Designing a nanobody against the Volvox sexual inducer glycoprotein

A phenylalanine on a β-strand, its aromatic ring set among aliphatic, polar and charged neighbours, is the most distinctive residue of the site considered here. The target is the sexual inducer glycoprotein of the green alga Volvox carteri, and the binder is a 119-residue nanobody. All structures and effects on binding come from computational prediction, and none is measured.

Target sequence: SLLAVCLVFMAVGLCTGQIVDVKFPSCRCERELTPFAIKSAATQLTSRNPGVVNLYCFEIGIVNSGSGACYTEPASQNLSKVSVYAQAAQRDRLSAFGVLLAGAPVSNMTYLTPRWDSLNMTTISNLNFSKTQANGTRICLELFKPTTINEFCEREGASGSFCWVALFNDNNCVPPNSTVVISKRLCCPRFQSFLSP

Starting nanobody: QVQLQESGGGLVQAGGSLRLSCAASGYISSIFSMGWYRQAPGKEREFVAAIYSSGSIYYADSVKGRFTISRDNAKNTVYLQMNSLKPEDTAVYYCAAIERRRAGPTVYWGQGTQVTVSS

The predicted pose of the binder on its target:
């Protein structure tokens, strides 16, 4: 059942049996698990510009065992791209993406200029992280105050302080209605990551 | 480098109005946002209003409906019209220009202009 699947994956910070059918990610790809996941607990950190921006981070975890075509796909053994589901009206509120390697302080964060694959999908690509590099790495949104993830992230009306985050085994976004033949299995599991009250 | 010069602060009675100006000079082509922040004694600097290169405008909840931000692109100047002022609006108001860079955003600050609202 969906409840039983959620309980199994809560220990690793994900729930693969989500019953909410949102329009994210908007790329042609299979939403089945790969070795990469986003933990269900998001965190707010103190930014280097605390009077100007809020900083919210999503931690990558590793699913250490699994089966299925997306899990075993050779391209899925590296993490290529991360996307966040965002409200189109809030695009100017995103100052930067940040990458914070496991154990690193905010002072060591790598900042990346946001890219938008669609009006509602902001993205960092060309990560090429191995499982070891990705495990414990945090992907962060730097949002101009007073904006929080409540206003920034798109939830299609769902309540709560969370973002949908997708992890991709490919750097490109093939349009979802495309008929182009691609020999690589395109995989893009998605996760809810919640900021505790 | 970007230089910002504020003007228009002062003392006003509650319910009154002031208009702040911020003129930007220097290398301004990479600035994607200009706006206003304020800092009362003993408090953190807080966001007031911003206007983006896209034309989008944002306000803090505490000033919506009372303050209006605008921009004169020919003069590279941003204005903050402050109406229905309250004693809690008392603060040093700072103009800010924000530049997006690979190493993260860079914030340029003006020197600040004092706004005091007497009861």
């Amino acid at each position: 059942s969906l409840l039983a699947v959620c309980l199994v994956f809560m220990a690793v910070g994900l729930c693969t049996g989500q019953i909410v059918d949102v329009k994210f990610p908007s790329c042609r790809c299979e939403r089945e698990l790969t070795p990469f996941a986003i933990k269900s607990a998001a965190t707010q950190l103190t930014s280097r510009n605390p009077g100007v921006v809020n900083l919210y981070c999503f931690e990558i975890g590793i699913v250490n065992s699994g089966s299925g075509a997306c899990y075993t796909e050779p391209a899925s053994q590296n993490l290529s791209k991360v996307s966040v589901y965002a409200q189109a009206a809030q695009r100017d509120r995103l100052s930067a993406f940040g990458v914070l390697l496991a154990g690193a302080p905010v002072s060591n964060m790598t900042y990346l200029t946001p890219r938008w694959d669609s009006l509602n999908m902001t993205t960092i690509s060309n990560l090429n992280f191995s499982k070891t590099q990705a495990n414990g790495t945090r992907i962060c949104l730097e949002l101009f105050k007073p904006t929080t993830i409540n206003e920034f992230c798109e939830r299609e009306g769902a309540s709560g302080s969370f973002c949908w985050v997708a992890l991709f085994n490919d750097n490109n976004c093939v349009p979802p209605n495309s008929t182009v033949v691609i020999s690589k299995r395109l995989c893009c599991p998605r996760f809810q990551s919640f900021l505790s009250p | 480098q970007v230089q910002l010069q504020e003007s228009g602060g002062g003392l006003v009675q509650a319910g009154g109005s002031l208009r702040l100006s911020c003129a930007a000079s220097g290398y301004i082509s990479s600035i994607f946002s200009m706006g206003w922040y304020r800092q009362a004694p003993g408090k953190e600097r807080e966001f007031v209003a911003a206007i983006y290169s896209s034309g989008s405008i944002y306000y803090a909840d505490s000033v919506k409906g009372r303050f209006t931000i605008s921009r004169d692109n020919a003069k590279n100047t941003v204005y903050l019209q402050m109406n229905s002022l309250k004693p809690e609006d008392t603060a040093v108001y700072y103009c800010a220009a924000i530049e997006r860079r690979r190493a993260g955003p860079t914030v340029y600050w003006g020197q600040g202009t004092q706004v005091t609202v007497s009861s």

Residues are numbered sequentially along each chain, without an antibody numbering scheme. Each mutant is made from the best design so far, called the current lead, and compared with it.

1. The first mutant changes Tyr58 to Trp in CDR2 and, in short, is predicted to bind better. The starting design has no reliably modelled position on the target, whereas the mutant docks with Trp58 against target Gln90 and Arg93. The larger ring may help settle the nanobody in this background, although there are no earlier contacts to compare. Trp58 is carried forward.

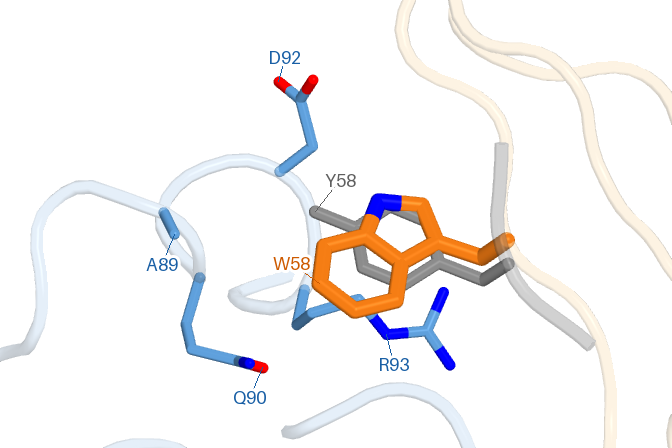
Tyr58 to Trp near target Ala89, Gln90, Asp92 and Arg93, with the old side chain in gray, the new one in orange and target residues in blue. Throughout, dashed lines are the polar contacts of just the one model drawn; the discussion ignores those that don't recur across predictions.

2. Predicted affinity after Pro105 to Phe, in CDR3, stands above that of the current lead. Proline rests on target Tyr111, while phenylalanine lies against target Asn49, Val52, Val53 and Phe144. This largely nonpolar patch plausibly suits an aromatic ring. Elsewhere, binder Tyr52 now meets target Arg93, binder Trp58 reaches target Pro146, and binder Arg100 moves a hydrogen bond from the backbone of target Ser95 to that of Asp92. Phe105 is kept.

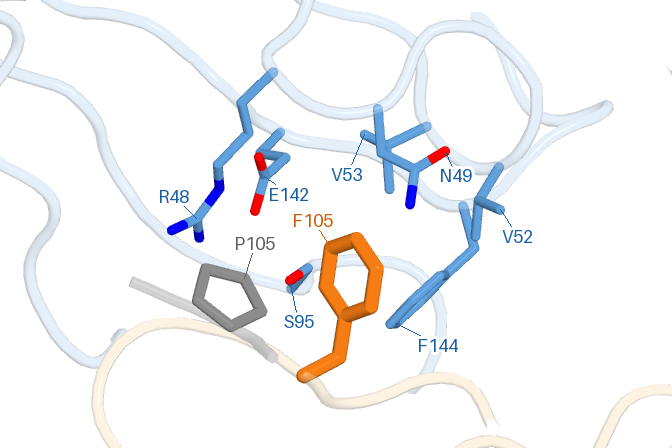
Pro105 to Phe, with target Asn49, Val52, Val53 and Phe144 among the residues shown.

3. Gly104 to Met, in CDR3, reads as neutral for predicted binding. Glycine grazes target Arg48, Ser95, Ala96 and Glu142, and methionine, despite its length, only brushes Arg48. Binder Phe32 gains contact with target Asp92 while binder Phe105 loses target Phe144, and such shifts may cancel. The current lead retains glycine.

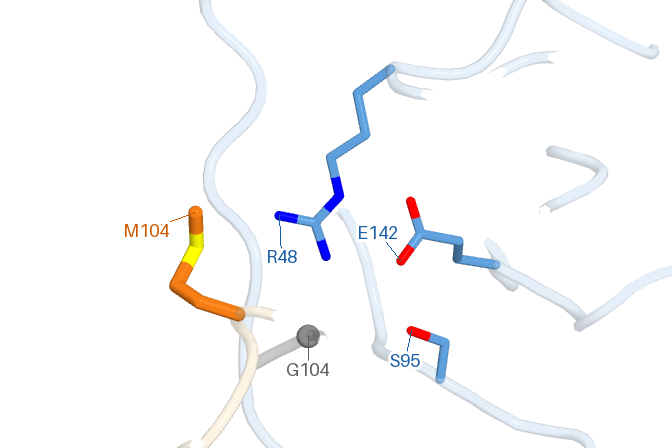
Gly104 to Met beside target Arg48, Ser95 and Glu142.

4. For Ser56 to Asn, in CDR2, the prediction is weaker binding. Serine lightly touches target Asp92, whereas asparagine hydrogen-bonds to the backbone of target Ala89. Meanwhile binder Arg100 gives up the backbone of target Asp92 and Leu94 for that of Ser95, and binder Trp58 leaves target Pro146 and bonds to Gln90. The rearrangement may cost more than the new bonds return, and Ser56 stays.

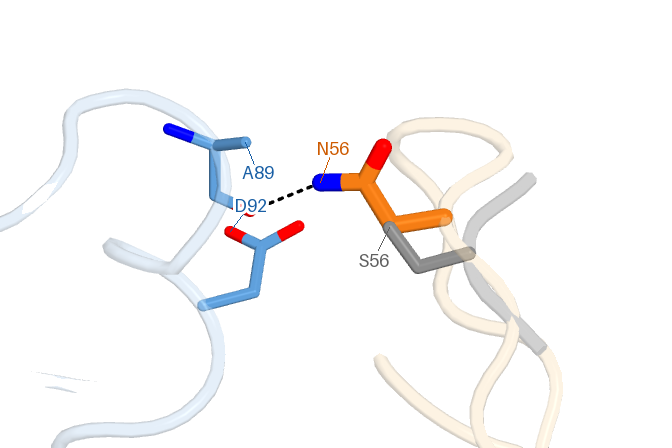
Ser56 to Asn beside target Ala89 and Asp92.

5. Computed affinity after Arg100 to His, in CDR3, stands far below that of the current lead. Arginine hydrogen-bonds to the backbone of target Asp92 and Leu94, but with histidine the nanobody can no longer be placed reliably. The shorter, mostly neutral side chain probably cannot match the guanidinium group in reaching backbone carbonyls. The substitution is dropped.

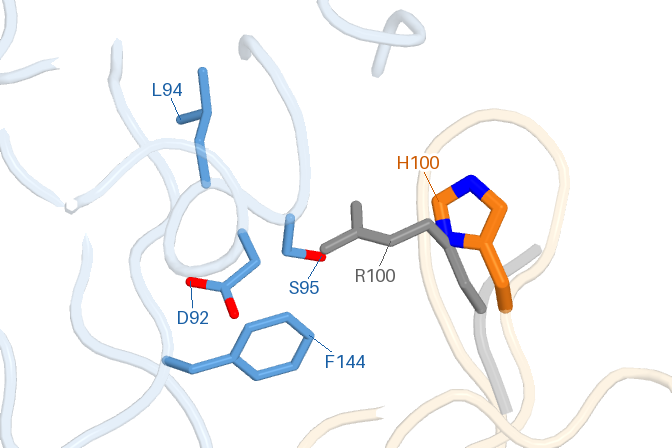
Arg100 to His near target Asp92, Leu94, Ser95 and Phe144.

6. Ala103 to Gln, in CDR3, amounts to a loss for predicted binding. Alanine nestles against target Tyr111 and Leu112 while its backbone hydrogen-bonds to target Arg48 and Thr113. Glutamine keeps Arg48 and Tyr111, even bonding to the Tyr111 backbone, but loses Leu112, and the Thr113 bond passes to binder Arg102. A small side chain seems to let the loop sit more snugly. Ala103 is retained.

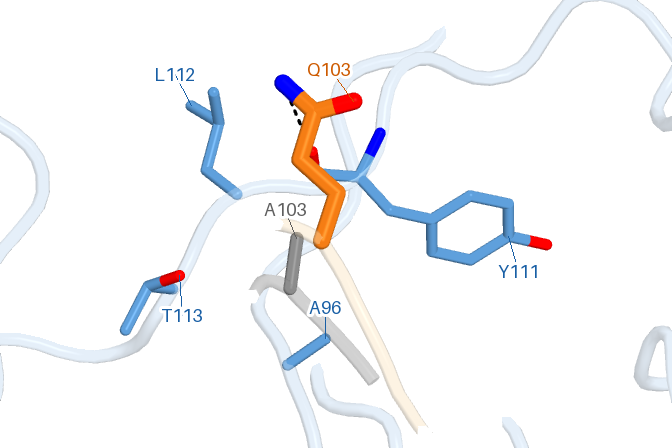
Ala103 to Gln beside target Ala96, Tyr111, Leu112 and Thr113.

7. Put briefly, Arg100 to Thr is expected to bind far worse. As with histidine, no dependable binding arrangement emerges. Threonine can donate a hydrogen bond, but it is presumably too short to reach the target backbone at Asp92 and Leu94 as arginine does. The current lead is unchanged.

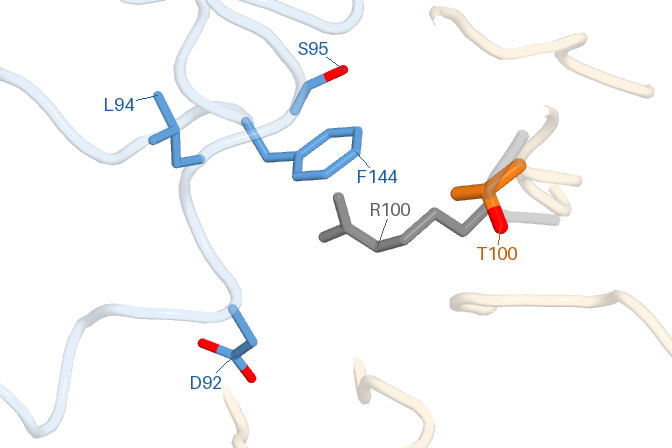
Arg100 to Thr near target Asp92, Leu94, Ser95 and Phe144.

8. With Val107 to Ile, in CDR3, modelled affinity rises above that of the current lead. Both side chains lie against target Val52, and the only other change is that binder Trp58 loses target Pro146, so the contacts do not explain the gain. The extra methylene group may simply cover the valine more fully. Ile107 is carried forward.

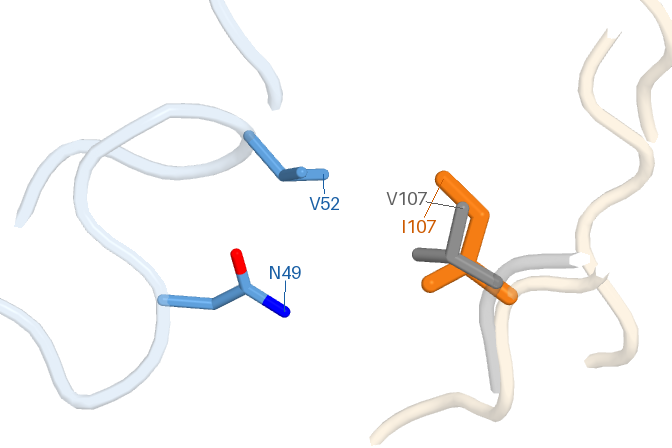
Val107 to Ile beside target Asn49 and Val52.

9. Trp58 to Tyr together with Thr106 to Asp, in CDR3, counts as a large gain for predicted binding. Tryptophan contacts target Gln90 and Arg93, while the restored tyrosine lies on Arg93 and Pro146. Neither residue at binder position 106 makes a lasting target contact. Binder Phe32 and Tyr37 gain packing against target Asp92 and Val52, respectively, while binder Ser54 and Ser56 lose hydrogen bonds to Asp92. Binder Arg100 shifts a bond from the backbone of target Asp92 to Ser95. Neither substitution can be credited alone, and the first mutant cautions against assuming that tyrosine is always preferable. Both are kept.

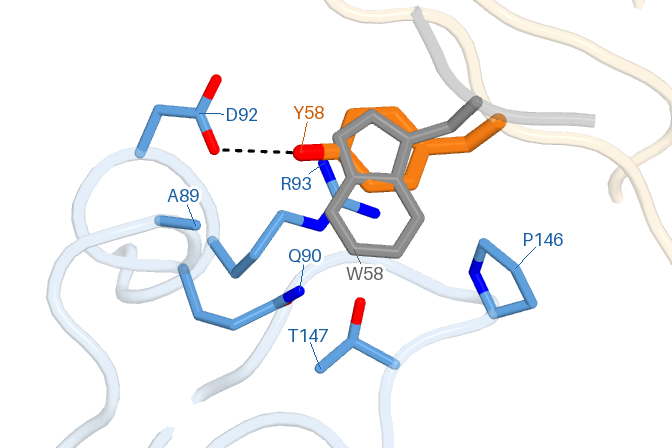
Trp58 to Tyr, with target Gln90, Asp92, Arg93 and Pro146 among the residues shown.

10. For Phe32 to Ser, in CDR1, combined with Arg100 to Lys, the prediction is poorer binding. Phenylalanine leans on target Asp92 and Phe144, and arginine bonds to the backbone of target Leu94 and Ser95. Neither replacement engages the target consistently, even though lysine preserves the positive charge. The loss cannot be divided between the substitutions, and neither is kept.

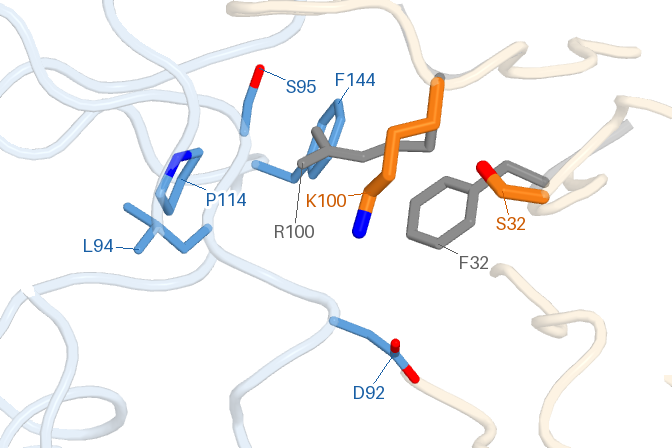
Phe32 to Ser and Arg100 to Lys near target Asp92, Leu94, Ser95, Pro114 and Phe144.

11. Expected affinity after Arg100 to Leu falls below that of the current lead. Leucine finds nonpolar contact with target Phe144, but its side chain cannot hydrogen-bond to the backbone of Leu94 and Ser95. That packing may explain why the loss is milder than with histidine or threonine, although the current lead has also changed since those mutants. Arg100 stays.

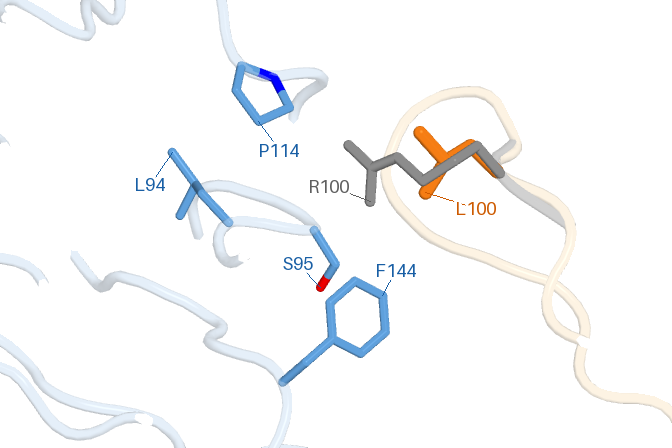
Arg100 to Leu near target Leu94, Ser95, Pro114 and Phe144.

12. Tyr52 to Glu, in CDR2, registers as a gain for predicted binding. Tyrosine lies against target Arg93 and hydrogen-bonds to it, whereas glutamate forms a salt bridge with it. The carboxylate also comes close to the like charge of target Asp92, but the attraction apparently outweighs the repulsion. Binder Arg100 returns from the backbone of target Ser95 to that of Asp92. Glu52 is carried forward.

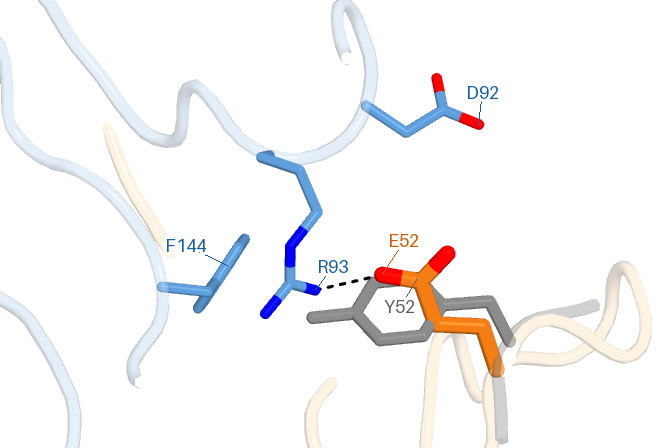
Tyr52 to Glu beside target Asp92, Arg93 and Phe144.

13. In short, Gly104 to Ser is predicted to leave binding about the same. Serine skims target Arg48 and Ser95, as glycine does, and adds no firm contact. Together with the methionine mutant, this suggests a tolerant position that contributes little. Glycine remains.

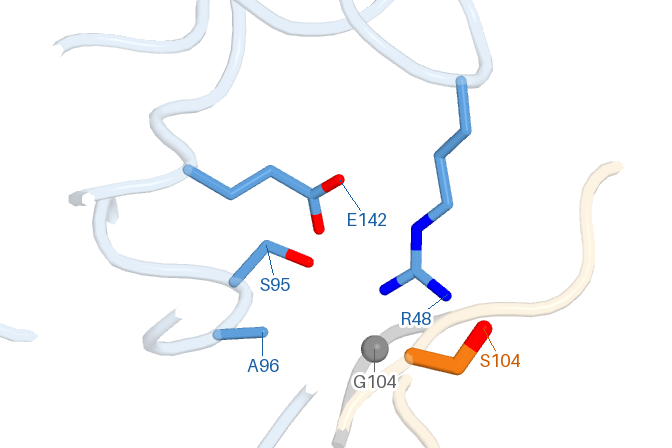
Gly104 to Ser beside target Arg48, Ser95, Ala96 and Glu142.

14. Computed affinity after Arg102 to Gln, in CDR3, stands about level with that of the current lead. Arginine only grazes target Thr113, while glutamine rests against it and forms a hydrogen bond. The added contact brings no evident benefit, perhaps because it replaces similar bonds to water. Arg102 is retained.

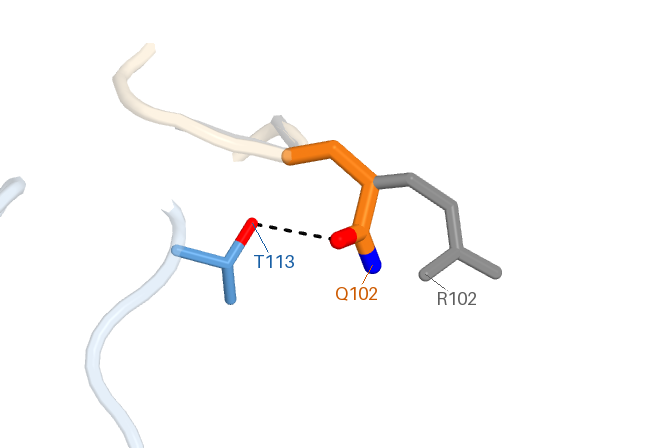
Arg102 to Gln beside target Thr113.

15. Tyr58 to His appears neutral for predicted binding. Histidine preserves the packing against target Arg93 and Pro146 and adds a hydrogen bond to Arg93. Either ring seems able to cover this surface, and the current lead keeps tyrosine.

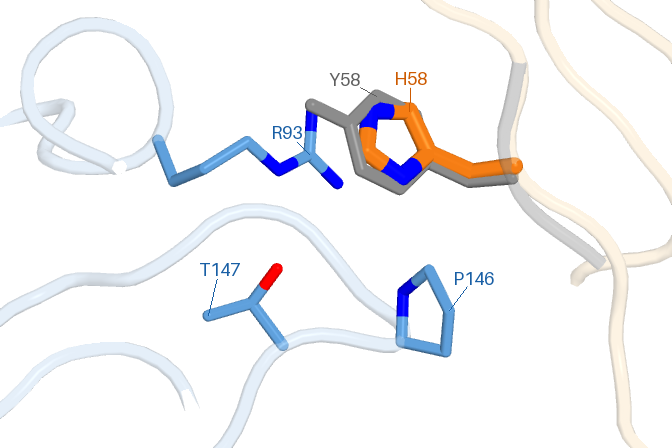
Tyr58 to His beside target Arg93, Pro146 and Thr147.

The best design of the series is mutant 12, which differs from the start by Tyr52 to Glu, Pro105 to Phe, Thr106 to Asp and Val107 to Ile. It is predicted to bind far better than the starting nanobody, and its interface is modelled with confidence.

Final nanobody: QVQLQESGGGLVQAGGSLRLSCAASGYISSIFSMGWYRQAPGKEREFVAAIESSGSIYYADSVKGRFTISRDNAKNTVYLQMNSLKPEDTAVYYCAAIERRRAGFDIYWGQGTQVTVSS

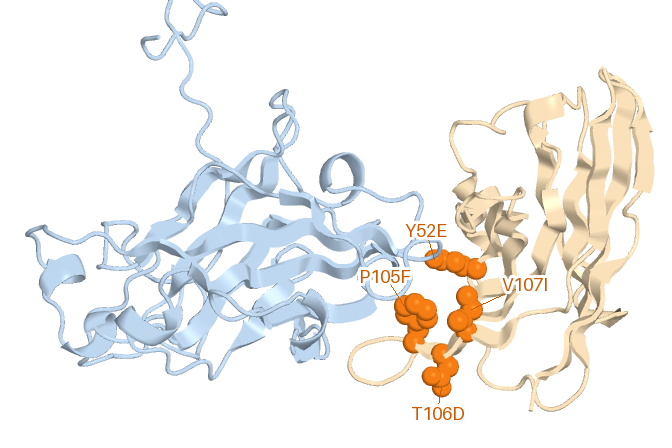
The whole final complex, with the target in pale blue, the nanobody in pale orange and the side chains that differ from the start as orange spheres.

Against this target, the predictions favor nonpolar cover for target Val52 and Phe144. Binder Phe105 touches both, supported by Ile107, Tyr37 and Trp109 at the valine and by Phe32 and Ile98 at the phenylalanine. Nearby, framework Phe47 lies against target Lys145 and Pro146. Around target Arg93, they favor a glutamate at binder position 52 and accommodate an aromatic ring at 58.

They also favor close engagement by CDR3, with arginine at 100 bonding to the target backbone at Asp92 and Leu94, and a small residue at 103 whose own backbone meets target Arg48 and Thr113. Binder positions 102 and 104 tolerate the substitutions tried, and the separate value of Asp106 is unknown. The changes to avoid, by these predictions, are glutamine at 103, asparagine at 56 and, above all, replacement of Arg100.